# Editing an antibody Fv against a Mur ligase domain

The target was a Mur ligase C-terminal domain-containing protein from Alphaproteobacteria, possibly just one domain of it.

Target sequence: MGKIGSVSFVNDSKATNAEAAEKALTSFENIFWIAGGREKAGGIASLEPHFGRISRAFLIGEARDSFAKTLTGGVPTVLCENLAQATVAAAEAARRAGGDAVVLLSPAAASFDQFTSFEVRGDTFRDAVTTLIAETK

Starting Fv: VH: EVQLVESGGGLVQPGGSLRLSCAASGFTDGYYGFHWVRQAPGKGLEWVASIDPYSGSTSYADSVKGRFTISADTSKNTAYLQMNSLRAEDTAVYYCARDSLYTVAGLYFAYWGQGTLVTVSS VL: DIQMTQSPSSLSASVGDRVTITCRASQSIMFSLAWYQQKPGKAPKLLIYSAFFLASGVPSRFSGSRSGTDFTLTISSLQPEDFATYYCQQQYDDPSTFGQGTKVEIK

The site spanned a helix bearing Q85, V88, E92, R95 and R96, neighbouring L132, and a strand and loop region around P76 to C80. Every structure here was computed, and every effect on binding was inferred from those models rather than measured. HC and LC denote the antibody's heavy and light chains, each numbered sequentially, and residues without a chain label are the target's.

## The edges of the site

The first design, HC Y54M with LC Y92M, scored below the start. HC Y54 had hydrogen-bonded to the G74 backbone and rested on P76, while LC Y92 lay against R95 and bonded to it through the backbone. Flexible methionines may have replaced these flat rings poorly, but the model gave no reliable pose to show how.

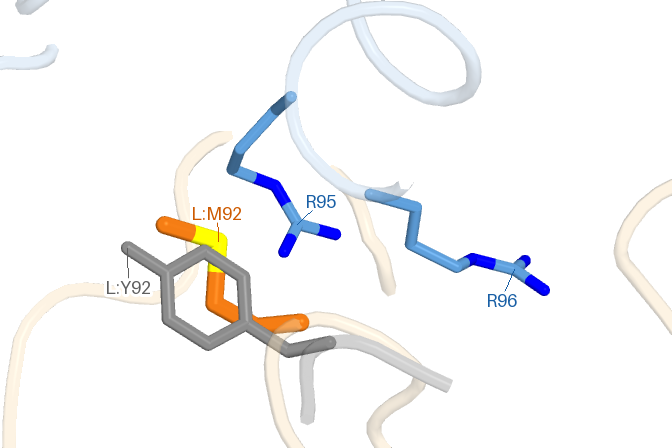
LC Y92M beside R95 and R96, with the old side chain gray, the new one orange and target residues blue. In every panel, a dashed line is a polar contact in that particular model; the text counts only contacts that most of the models share.

Pairing HC D52A with HC Y102V was predicted to impair binding greatly. HC D52 had only grazed R56, and HC Y102 had leaned on L79. Both side chains shrank and a negative charge vanished, but the binder's placement became too uncertain to blame either edit.

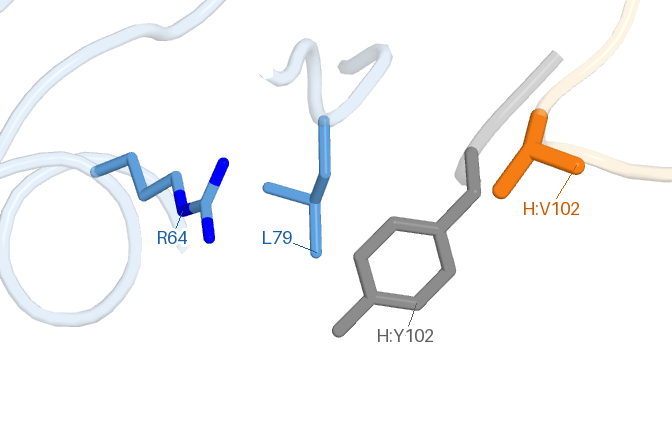
HC Y102V near R64 and L79.

## CDR-H3 and CDR-L3 along the helix

HC G30V with HC V104F ranked about level with the start. HC position 30 made no lasting contact either way. The larger HC F104 kept A89 and traded E92 for A93, which HC A105 stopped touching, so the ring seemed merely to redistribute the packing.

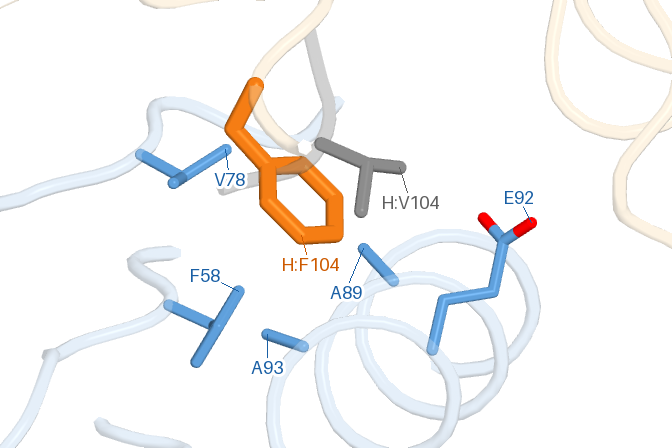
HC V104F among F58, V78, A89, E92 and A93.

For HC L107F plus LC S96Y, the predicted effect was positive, and this became the working design. HC F107 covered E92 and R96 as leucine had, and LC Y96 packed on R96, where serine had made no consistent contact. Aromatic faces suit arginine's flat, charged end, a plausible source of the gain. The pose also shifted: HC V104 moved from A89 and E92 to C80 and Q85, and HC Y102 left L79.

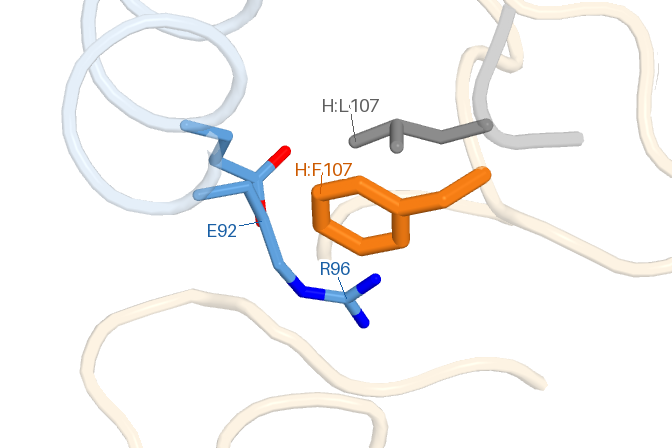
HC L107F next to E92 and R96.

LC Y92F alone scored above that working design and was carried forward. Phenylalanine preserved both the backbone hydrogen bond and the packing with R95. The hydroxyl therefore appeared dispensable, although the unchanged contacts did not explain why removing it helped.

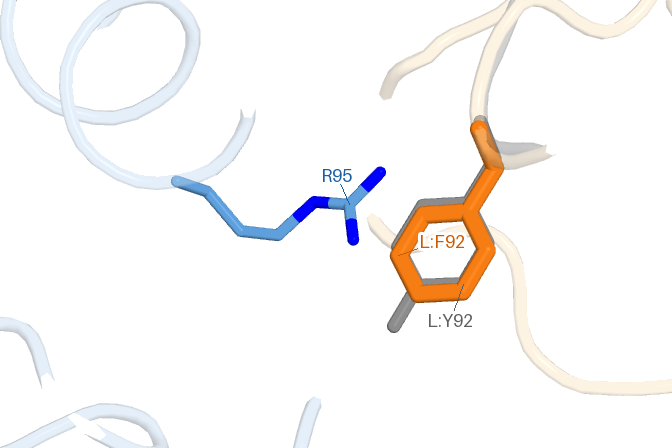
LC Y92F alongside R95.

## From the strands across to the helix

HC L101Y together with HC V104I ranked far lower than the working design. Where leucine had simply packed on R56, HC Y101 also hydrogen-bonded to it and reached P76. HC I104 added A89 to the C80 and Q85 contacts. These gains did not account for the drop, though two larger side chains might have strained the loop.

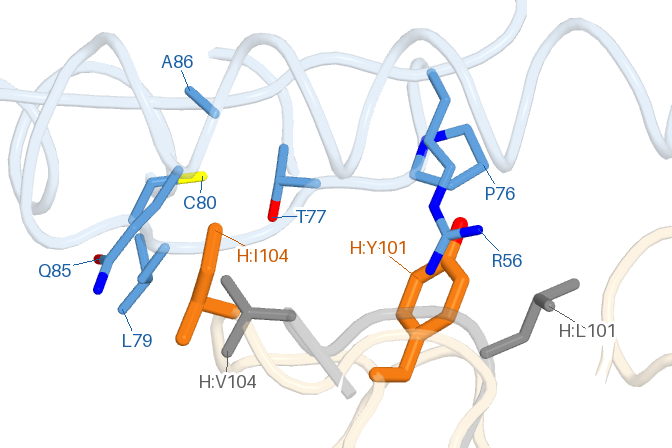
HC V104I and HC L101Y near R56, P76, L79, C80 and Q85.

The combination of HC T103W and LC F92D was predicted to weaken binding sharply, and its pose was unreliable. HC T103 had only brushed V78, so tryptophan may have lacked room. Aspartate offered R95 an opposite charge but removed the ring that had lain against it.

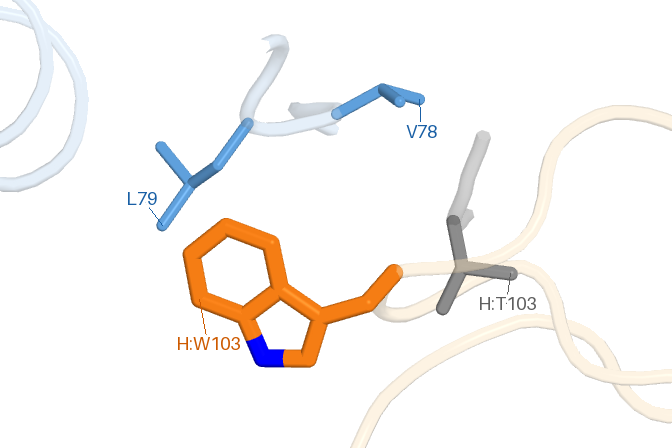
HC T103W near V78 and L79, with the variant laid onto the earlier design's pose.

With HC F107I and LC Y49P, the predicted effect was strongly negative. HC F107 had covered E92 and R96, and LC Y49, in the framework, had hydrogen-bonded to Q85. Isoleucine lacks the flat face, and proline cannot supply that side-chain bond and may distort the backbone. No trustworthy pose emerged to separate these possibilities.

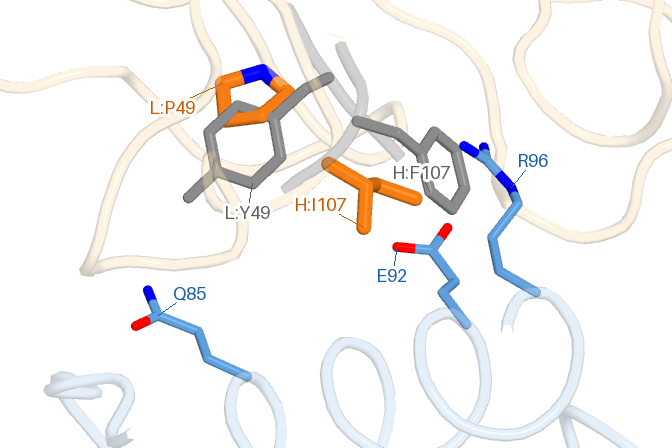
HC F107I and LC Y49P with Q85, E92 and R96.

HC T103D with LC F31H also scored far below the working design. The first edit put a charge near hydrophobic V78, and the second put a polar ring where phenylalanine had packed on L132 and E135. Either could have been costly on a partly nonpolar surface, but the complex could not be modelled with confidence.

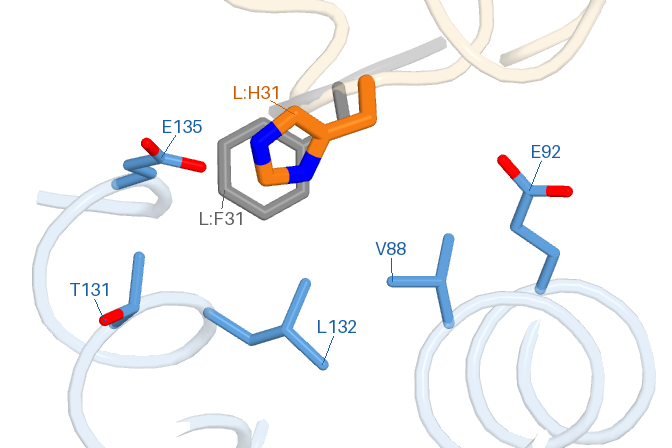
LC F31H amid V88, E92, T131, L132 and E135.

## The light chain at R96

On its own, LC Q91V was predicted to impair binding severely. Glutamine had hydrogen-bonded to R96 through both backbone and side chain, and valine kept only the backbone bond. The pose shifted, restoring the starting contacts of HC Y31 with P76 and of HC L101 and HC Y102 with L79. Meanwhile HC Y102 left P76, and HC V104 left C80 and Q85. The glutamine side chain may thus have helped orient the whole Fv.

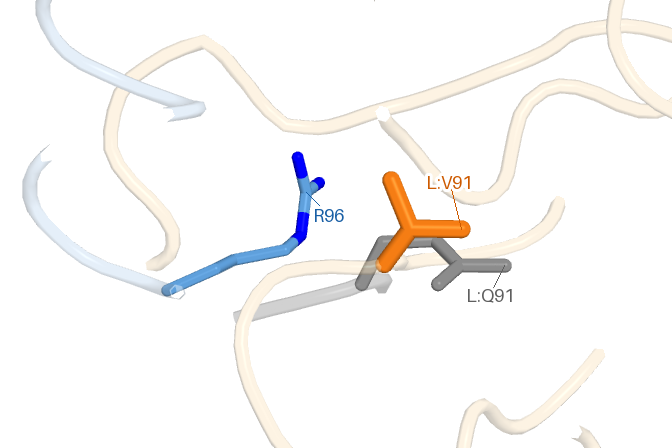
LC Q91V beside R96.

Another single edit, LC Y96Q, ranked much lower than the working design. Tyrosine had packed on R96, whereas glutamine found no stable partner, and HC F107 slipped from E92 toward A93. Like serine before it, glutamine failed to engage the arginine, suggesting that the ring mattered and perhaps also steadied HC F107.

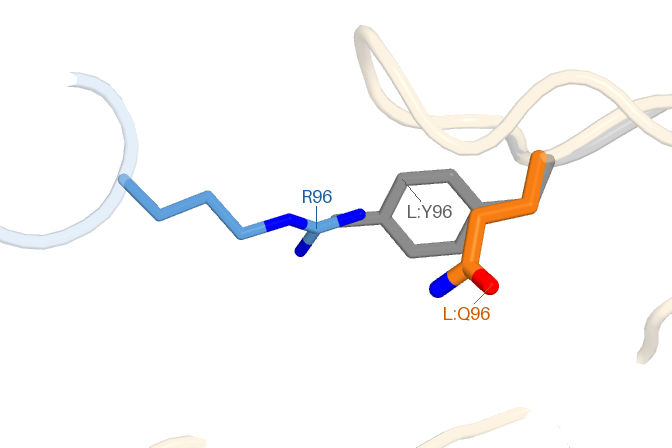
LC Y96Q beside R96.

## Around V88 and the arginines

HC S100D with LC F31L was predicted to improve binding, and both edits entered the working design. LC L31 kept the L132 contact and exchanged E135 for V88, placing an aliphatic side chain between two hydrophobic partners. HC position 100 had no persistent target contact before or after. The leucine offered the more visible explanation, but an indirect contribution from aspartate could not be excluded.

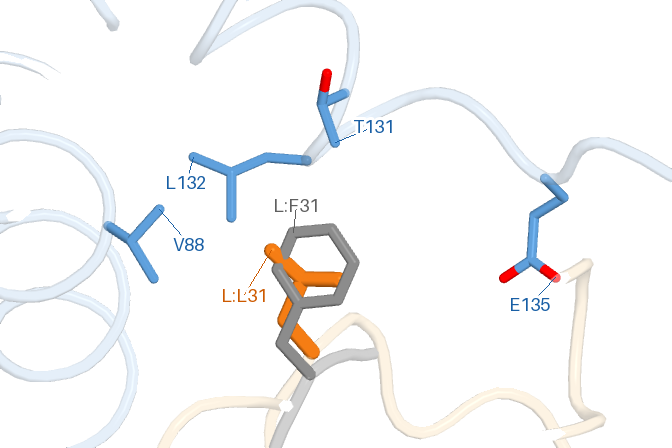
LC F31L among V88, T131, L132 and E135.

LC F52I combined with LC Q91V scored far below this updated design. Neither residue at LC position 52 engaged the target steadily. Valine again kept only the backbone bond to R96, while HC F107 lost E92 and LC Y96 lost R96. Given its earlier solo result, LC Q91V was the likelier cause.

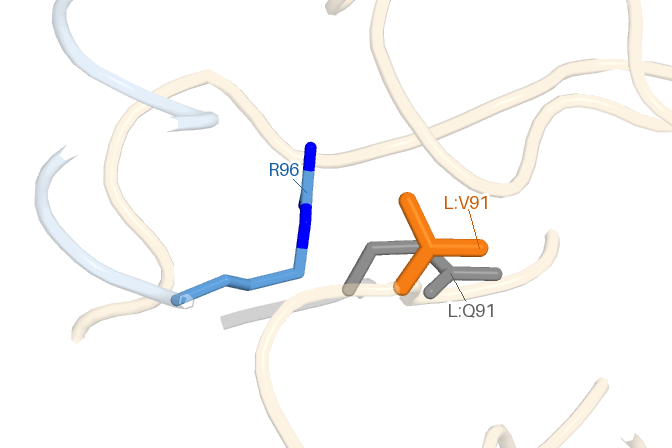
LC Q91V next to R96.

The predicted effect of HC L101Y with LC D93T was negative. HC L101 had by then only skimmed R56 and V78, and tyrosine packed on R56 and formed backbone and side-chain hydrogen bonds with it. However, neutral LC T93 gave up the salt bridge to R95. That loss may have outweighed the gains, although the earlier design containing HC Y101 had also ranked lower.

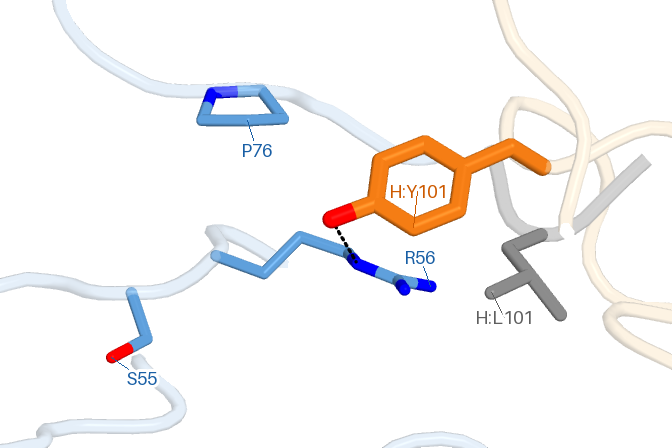
HC L101Y near S55, R56 and P76.

## The final interface

The best design carried HC S100D and L107F with LC F31L, Y92F and S96Y. It ranked far higher than the start, and its interface was predicted with confidence.

Final Fv: VH: EVQLVESGGGLVQPGGSLRLSCAASGFTDGYYGFHWVRQAPGKGLEWVASIDPYSGSTSYADSVKGRFTISADTSKNTAYLQMNSLRAEDTAVYYCARDDLYTVAGFYFAYWGQGTLVTVSS VL: DIQMTQSPSSLSASVGDRVTITCRASQSIMLSLAWYQQKPGKAPKLLIYSAFFLASGVPSRFSGSRSGTDFTLTISSLQPEDFATYYCQQQFDDPYTFGQGTKVEIK

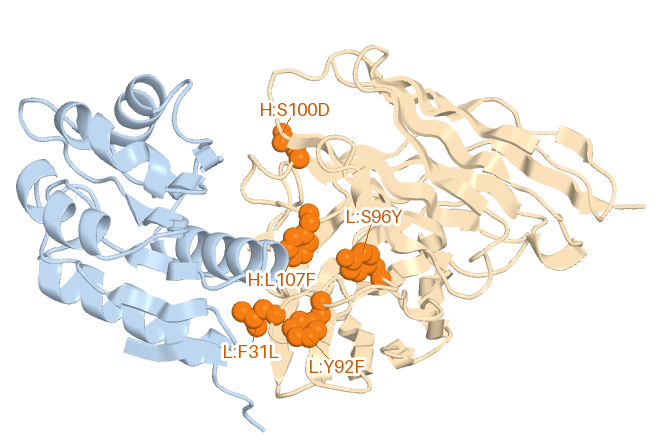
The whole final complex, with the target pale blue, the binder pale orange and side chains that differ from the start as orange spheres.

The predictions favored a binder centered on the helix from Q85 to R96. R96 was best served by aromatic packing from LC Y96 and HC F107, plus hydrogen bonds from LC Q91. R95 paired with the LC F92 ring and the negative charge of LC D93. Polar partners, unchanged throughout, met E92: the hydroxyls of HC Y108, LC S32 and LC S50.

Farther out, the models favored nonpolar LC L31 between V88 and L132, with LC F53 over V88 and Q85 and LC Y49 hydrogen-bonding to Q85. Compact HC V104 sat against C80 and Q85, HC Y102 covered R56 and P76, and LC M30 touched I4.

The clearest things to avoid were removing the polar side chain of LC Q91 or the ring of LC Y96. Paired edits argued more tentatively against bulk or charge at HC 103, tyrosine at HC 101, proline at LC 49, histidine at LC 31, and giving up the LC D93 charge or the rings at HC 107 and LC 92.